Changing a minibinder against a ChrR-like cupin protein

The target was a ChrR-like cupin domain-containing protein from unclassified Candidatus Rokubacteria.

Target sequence: MTAPPVSLYVDPASRAWVERRPGVHWKTLWEEGDRRAVLIRYDAGAVIPRHRHLGDEQIWVLEGAVSDDTGVCRAGAYARRPPGCVHTVTSKDGALVVALMSGSTEPC

Starting binder sequence: MASSEYYIAESKRMIEVLEEGLRRLKAGELSPQEREALREQVKIYQQDIEEYRARNPKLEPEEEELIQETLRLIREIKEELERQARRRQ

A model of the two together, with the target as the first chain:
Amino acid sequence: MTAPPVSLYVDPASRAWVERRPGVHWKTLWEEGDRRAVLIRYDAGAVIPRHRHLGDEQIWVLEGAVSDDTGVCRAGAYARRPPGCVHTVTSKDGALVVALMSGSTEPC
Amino acid sequence: MASSEYYIAESKRMIEVLEEGLRRLKAGELSPQEREALREQVKIYQQDIEEYRARNPKLEPEEEELIQETLRLIREIKEELERQARRRQ
Repeated sequence: MTAPPVSLYVDPASRAWVERRPGVHWKTLWEEGDRRAVLIRYDAGAVIPRHRHLGDEQIWVLEGAVSDDTGVCRAGAYARRPPGCVHTVTSKDGALVVALMSGSTEPC
Repeated sequence: MASSEYYIAESKRMIEVLEEGLRRLKAGELSPQEREALREQVKIYQQDIEEYRARNPKLEPEEEELIQETLRLIREIKEELERQARRRQ
């Protein structure tokens, strides 16, 4: 018997930015097992090299835009990367994105 | 770039980041915010290693060497962070 979980409230200003690769920075908002929510900052010109998603990723763009070869997700918009999705992600002018993801990615 | 070649390049970058982080940590050069960033960075890098090993059960010798060096740096950083935390009033 366990108490029910309660809401989690996170102020991103209380978290530290960590550079995952050149020009791409994360703040982890929460994580549980292989699932996590992350605030991602893309510097202008940032590139995430070609990769395959092994799990699911949903993103909401808060500022700027991110692109791949099939489209652009601009501020206010949403995109989903289903398992098996392969792409290179770029952000010409930078972006701030919240991402919900499970599993991992692998370069390819 | 091949997956292994990409990982080797990223591992070398991770090691450089951790080496500089450890040096600055031991020298007392990190702000509280920078110490927290280093703690989170170590956690993320360790997760990256675990995920890569899970996907690649047979590692190239260079990959294994870089992973072991990265894990050593992660351990040293964690130990130093803990040592510094015990010394605070």

All structures and outcomes here were computed from models of the interface, not measured.

Round 1 made the binder changes S3E, I44F and L71Y, and predicted binding was better than the starting design's. In helix 2, I44 had rested against target V18 and R20; the larger F44 also reached W26. Binder position 3 still grazed target P107, position 71 made no lasting contact, and binder R55 lost its contacts with target L54 and S104. The aromatic packing plausibly helped, though it was not tested alone. This variant became the current lead.

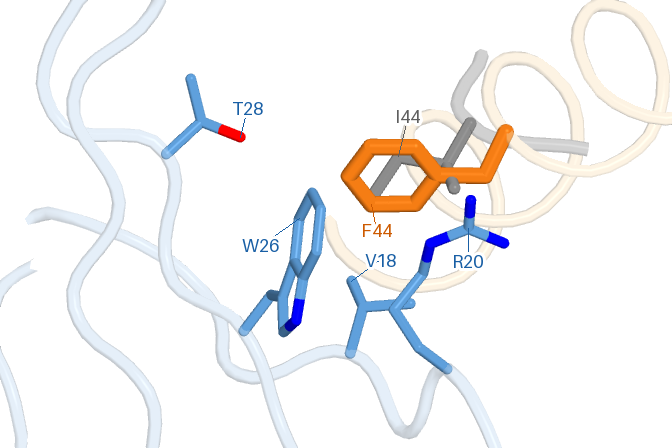
I44F beside target V18, R20, W26 and T28, with the old side chain gray, the new one orange and target residues blue. Throughout, dashed lines are the polar contacts of just the one model drawn; the discussion ignores those that don't recur across predictions.

In round 2, predicted binding with A37L worsened sharply. The binder's small A37, in helix 2, had just brushed target A16, W17 and V18, and with leucine the binder could not be placed reliably. There was probably too little room for a branched side chain.

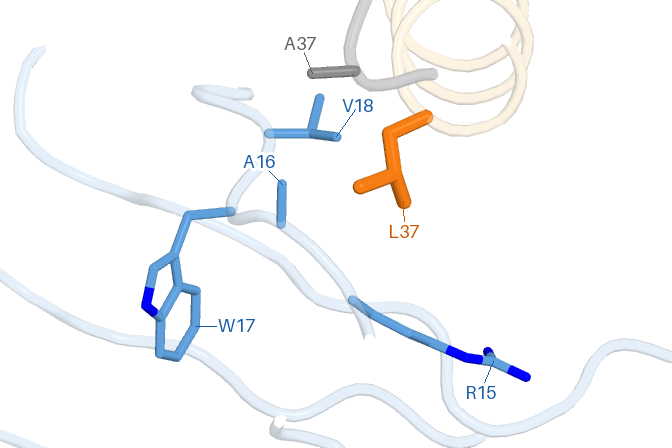
A37L beside target R15, A16, W17 and V18.

Round 3 combined E3S, M14R and F44I, and the target was predicted to be held more weakly than by the current lead. Restoring isoleucine gave up the contact with target W26, while binder S3 still skimmed target P107. Binder M14 had made no lasting contact; R14 hydrogen-bonded to the backbone of target R20 but brought like charges together. Lost packing or repulsion could have explained the decline.

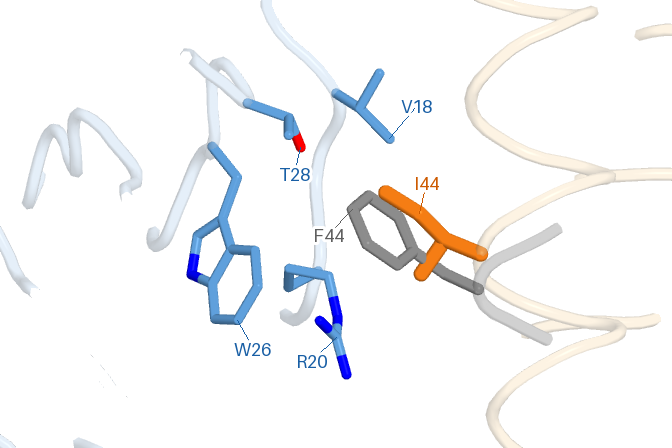
F44I beside target V18, R20, W26 and T28.

The D48Y variant of round 4, set against the current lead, was a far weaker binder in the prediction. Binder D48, in helix 2, had formed a salt bridge with target R20, and no dependable complex emerged with tyrosine. A bulky neutral ring presumably could not stand in for a compact negative charge facing arginine.

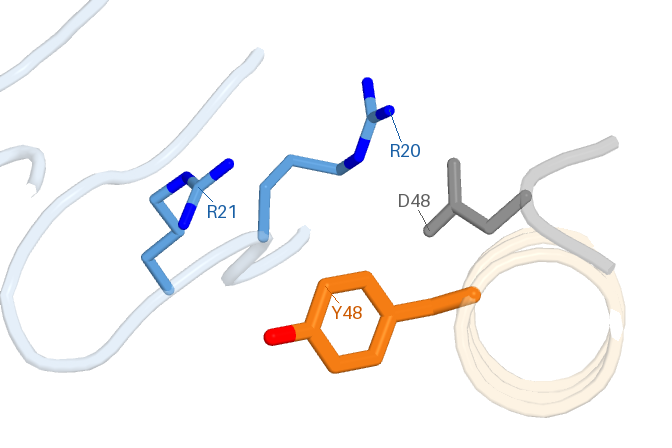
D48Y beside target R20 and R21.

Round 5 placed K43N, F44Q and R55H in the current lead and shifted predicted binding very unfavorably. Along helix 2, K43 and R55 had formed salt bridges with target E31 and E106 respectively, and F44 had covered target V18, R20 and W26. The variant gave up both positive charge and nonpolar surface, but its placement was too uncertain to show which mattered.

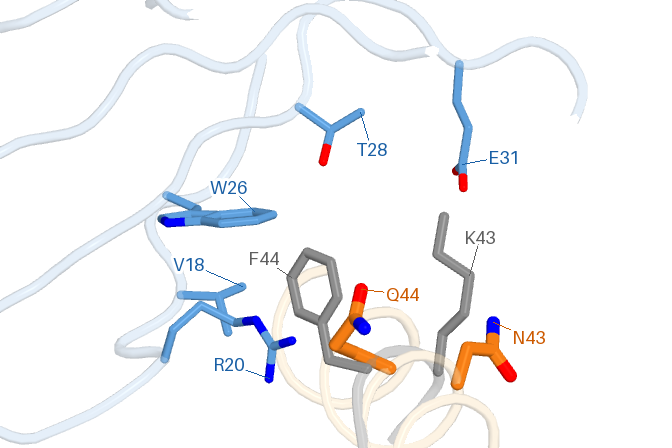
F44Q and K43N, laid onto the earlier pose, near target V18, R20, W26 and E31.

Built into the current lead in round 6, E10Y, A37F and E40L greatly loosened predicted binding. Binder E10 had lightly touched target R21, binder A37 had bordered target A16 to V18, and binder E40 had leaned on V18. No convincing arrangement was found. Crowding at position 37 would have fitted round 2, though losing the glutamates may also have hurt.

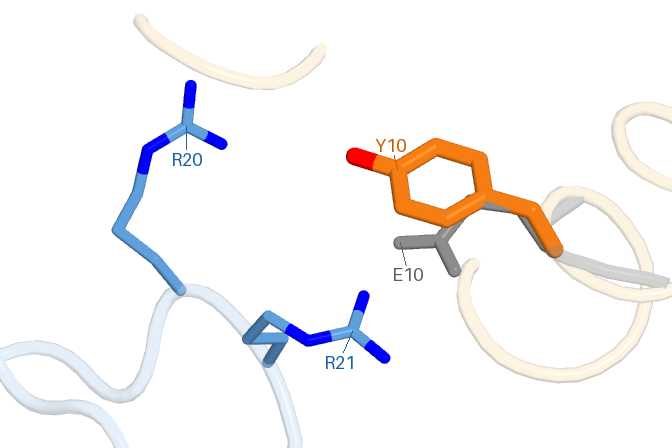
E10Y, laid onto the earlier pose, near target R20 and R21.

After R53M in round 7, predicted binding was on par with that of the current lead. Although position 53 lay in helix 2, neither side chain engaged the target steadily. A new hydrogen bond from binder Q33 to the backbone of target R15 brought no evident benefit, and the change was not kept.

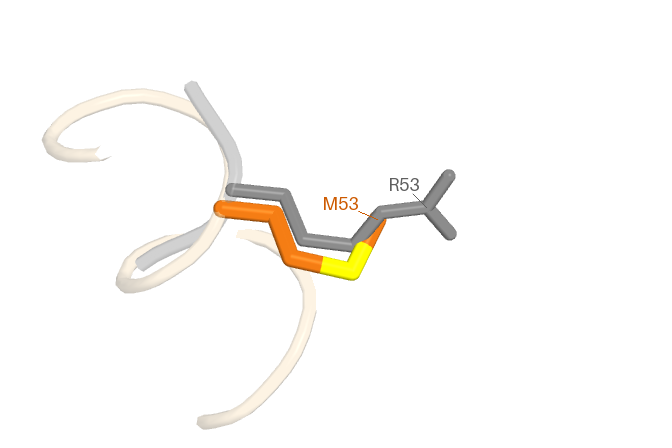
R53M, with no target residue close enough to draw.

In round 8, predicted binding with A9F improved greatly. In helix 1, A9 had made no lasting contact, whereas F9 lay against target P22. Aromatic faces pack well on proline rings, which likely explained the gain. Nearby, binder E10 also met P22, binder R13 gained a salt bridge with target E19, and binder Y6 moved from target P107 to P49. Binder E36 and R55 lost their packing against target A16 and E106 respectively. A9F joined the current lead.

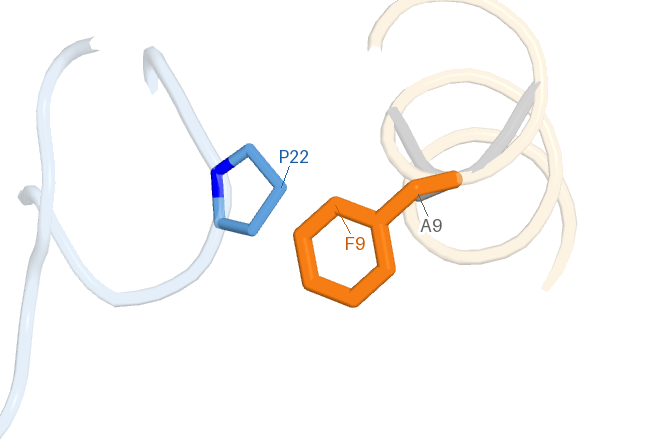
A9F beside target P22, with the old binder laid onto the new pose.

Round 9 tried E34D, F44E and D48Q, with which the target was expected to be held far more weakly. Binder E44 formed a salt bridge with target R20 but abandoned V18 and W26. Binder Q48 traded the salt bridges D48 now made with target R20 and R21 for a hydrogen bond to the R20 backbone. Position 34 still grazed target A16, while binder E40 let go of target V18 and T28. The relocated charge apparently could not repay these losses, even with new backbone hydrogen bonds from binder Q33.

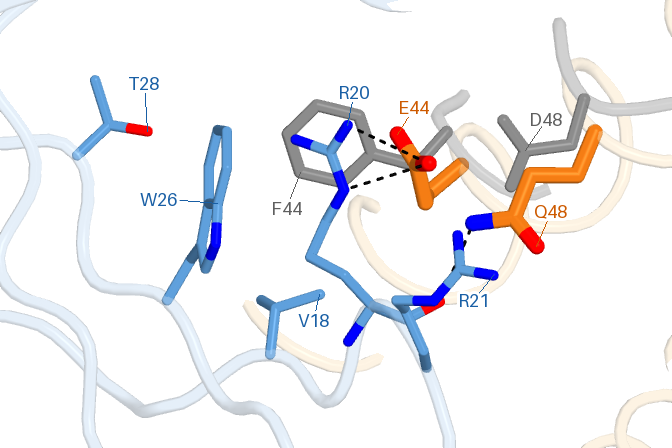
F44E and D48Q beside target V18, R20, R21 and W26.

The round 10 variant, carrying V17H, A37Y and E40Y, was modelled as a much weaker binder than the current lead. Binder V17 had skimmed target E19, binder A37 had sat against target A16, and binder E40 had touched target V18 and hydrogen-bonded to T28. No trustworthy pose resulted, perhaps because the rings overfilled a close-fitting region.

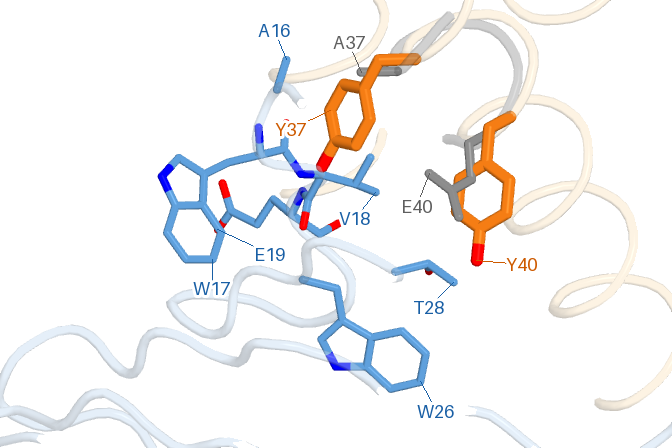
A37Y and E40Y, laid onto the earlier pose, near target A16, W17, V18 and T28.

In round 11, F9V, E34R and R55Y shifted computed binding strongly for the worse. Binder V9 no longer reached target P22. Binder R34 went from grazing target A16 to packing against it and hydrogen-bonding to the W17 backbone, and binder position 55 moved from target P107 to E106. The new contacts seemingly did not make up for the missing ring at position 9.

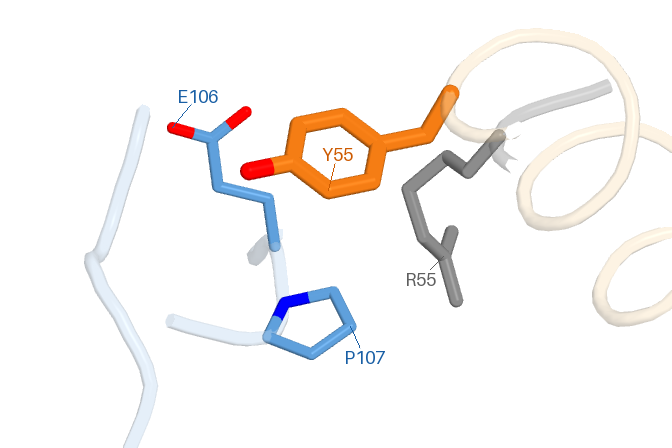
R55Y beside target E106 and P107.

Introduced alone in round 12, F9T loosened predicted binding severely. The short, polar threonine lost contact with target P22. Binder E10 also parted from target R21 and P22, and binder R13 from target E19, although binder Y6 and R55 returned to target P107 and E106. This largely undid round 8, suggesting that F9 also held its neighbors in position.

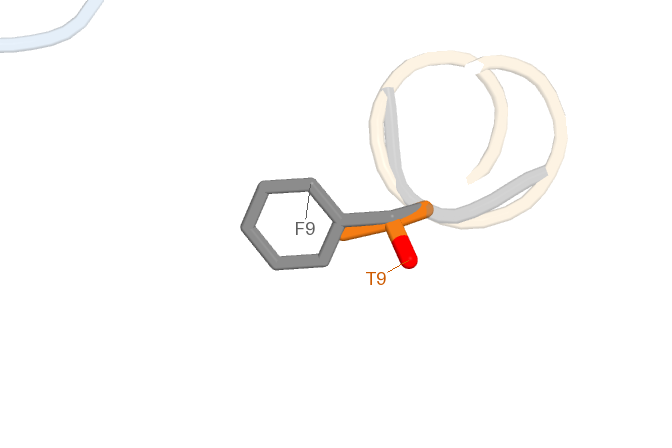
F9T, with the old binder laid onto the new pose and no target residue close enough to draw.

After E40Q and F44N in round 13, predicted binding was far worse than that of the current lead. Binder Q40 stayed against target V18 but lost the hydrogen bond to T28. Binder N44 kept only target R20, and binder Q41 lost its hydrogen bond to the backbone of target E19. As in round 9, a polar residue at position 44 seemed a poor match for target V18 and W26.

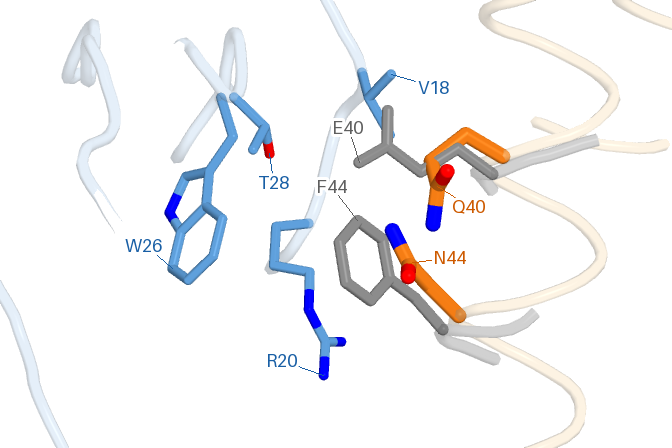
F44N and E40Q beside target V18, R20, W26 and T28.

Round 14 repeated A37L in the newer lead, and modelled binding again worsened greatly. Binder A37 had nestled against target A16, and leucine left no credible bound arrangement. Even with F9 present, the site appeared too tight for it.

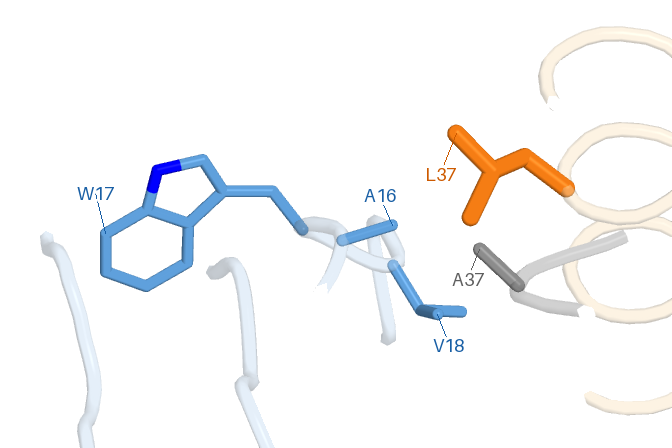
A37L beside target A16, W17 and V18.

Round 15 brought Y7F and K26R, and the target was predicted to be held more tightly. Both were conservative changes in helix 1, one removing a hydroxyl and the other keeping a positive charge. Neither position touched the target consistently before or after, so the contacts did not explain the gain. Both entered the current lead.

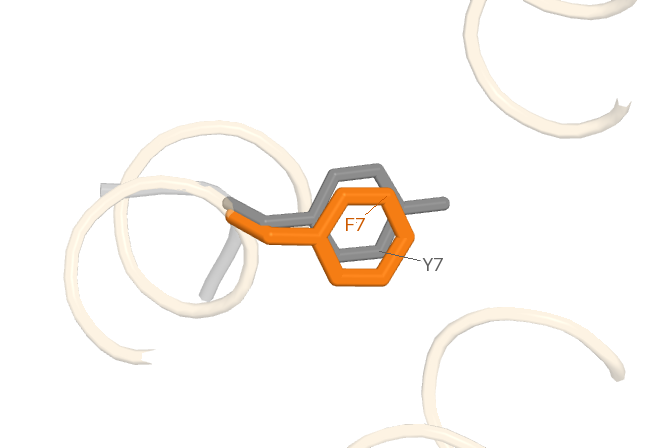
Y7F, with no target residue close enough to draw.

The E34D variant of round 16 was predicted to bind about as well as the current lead. Shortening this helix 2 side chain preserved its charge and its glancing contact with target A16, so probably little was at stake. E34 stayed.

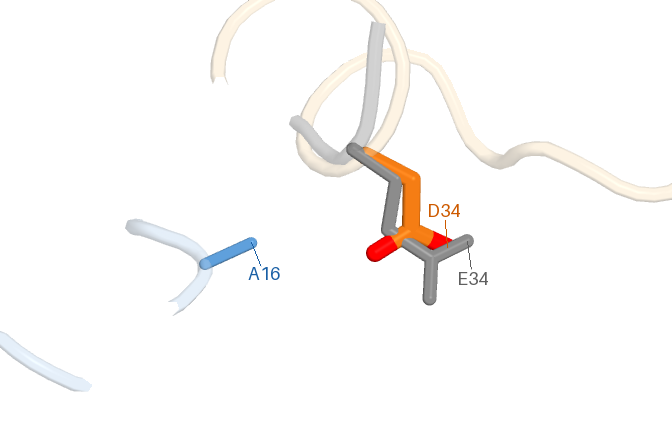
E34D beside target A16.

In round 17, A2S and Q47E left predicted binding about where it was. Neither position 2, in the binder's opening loop, nor position 47, in helix 2, held a steady contact before or after. The added hydroxyl and charge apparently found no partner, and neither was kept.

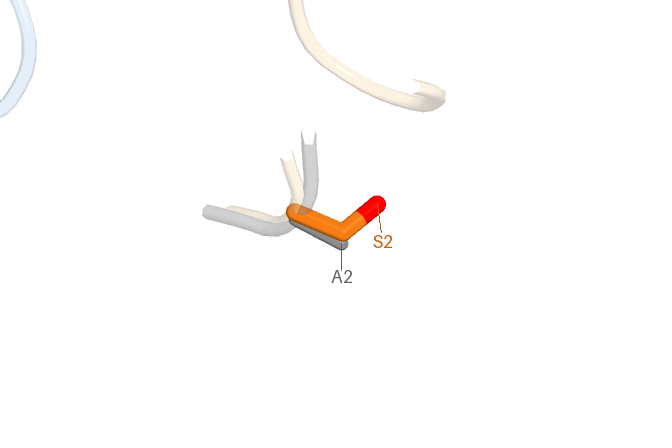
A2S, with no target residue close enough to draw.

Placed in the current lead in round 18, R13K loosened predicted binding. Lysine kept this helix 1 position's salt bridge with target E19 and its packing against P22. Binder Q41 stopped packing against target E19, while binder K43 gained a salt bridge with target E31. The contacts offered no clear explanation, though arginine's broad, flat tip may have fitted better.

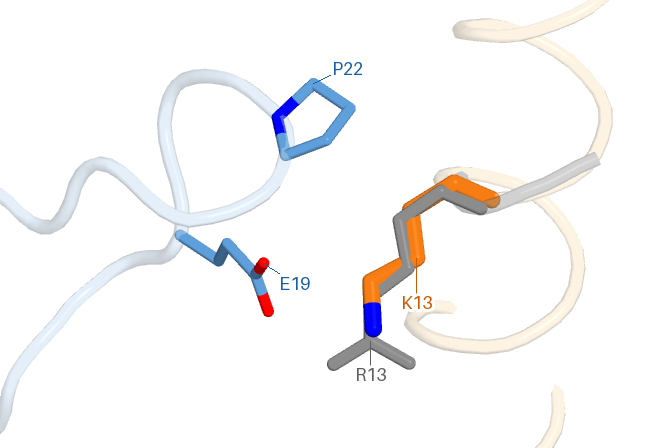
R13K beside target E19 and P22.

After E10H, R13G and E34V in round 19, predicted binding was far worse than that of the current lead. Binder E10 and R13 had both lain against target P22 while pairing with target R21 and E19 respectively; binder E34 had only brushed target A16. The variant could not be positioned with confidence. Losing the salt bridges was a likely cause, and glycine may also have destabilized helix 1.

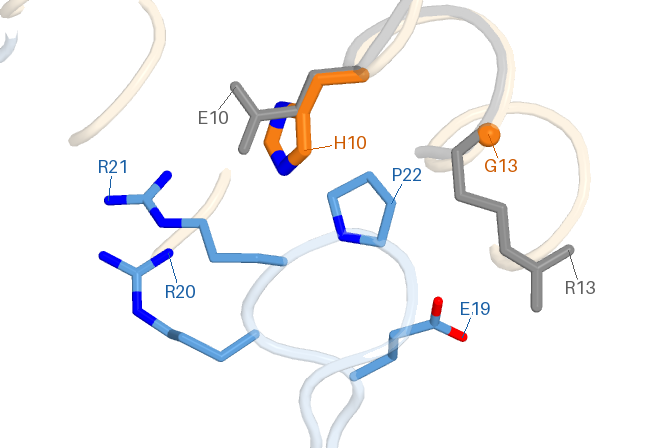
E10H and R13G, laid onto the earlier pose, near target E19, R20, R21 and P22.

The best design overall came from round 15. It carried S3E, Y7F, A9F, K26R, I44F and L71Y, had a confidently modelled interface, and was predicted to bind far better than the starting design.

Final binder sequence: MAESEYFIFESKRMIEVLEEGLRRLRAGELSPQEREALREQVKFYQQDIEEYRARNPKLEPEEEELIQETYRLIREIKEELERQARRRQ

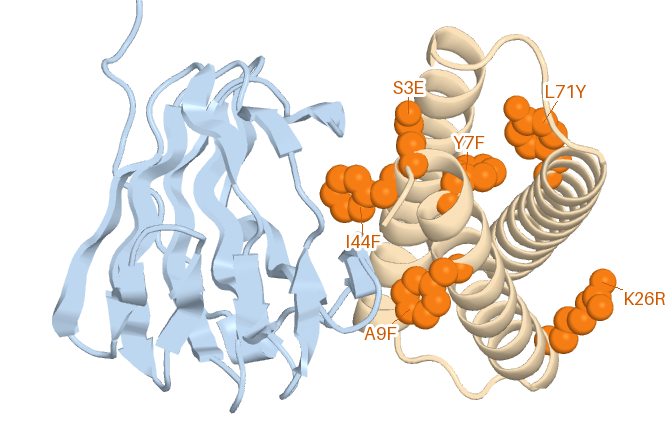
The whole final complex, with the target pale blue, the binder pale orange and side chains that differ from the start as orange spheres.

The predictions favored a binder whose first two helices covered the target stretch from A16 to P22 with aromatic rings and complementary charges. In helix 1, the clearest preference was phenylalanine at position 9, against target P22. Beside it, an acidic residue at position 10 paired with target R21, and arginine at position 13, which did better than lysine, paired with target E19.

In helix 2, they favored a small alanine at position 37 against target A16, and aspartate at position 48 facing target R20 and R21. Phenylalanine at position 44, over target V18, R20 and W26, and glutamate at position 40, bonded to target T28, also appeared preferred, though neither was changed alone. Binder Q41 and Y45 added hydrogen bonds to the backbone of target E19. The changes to avoid, by these predictions, were bulk at binder position 37, small side chains at 9, polar ones at 44, and combinations that stripped the charges facing target E19, R20 and R21.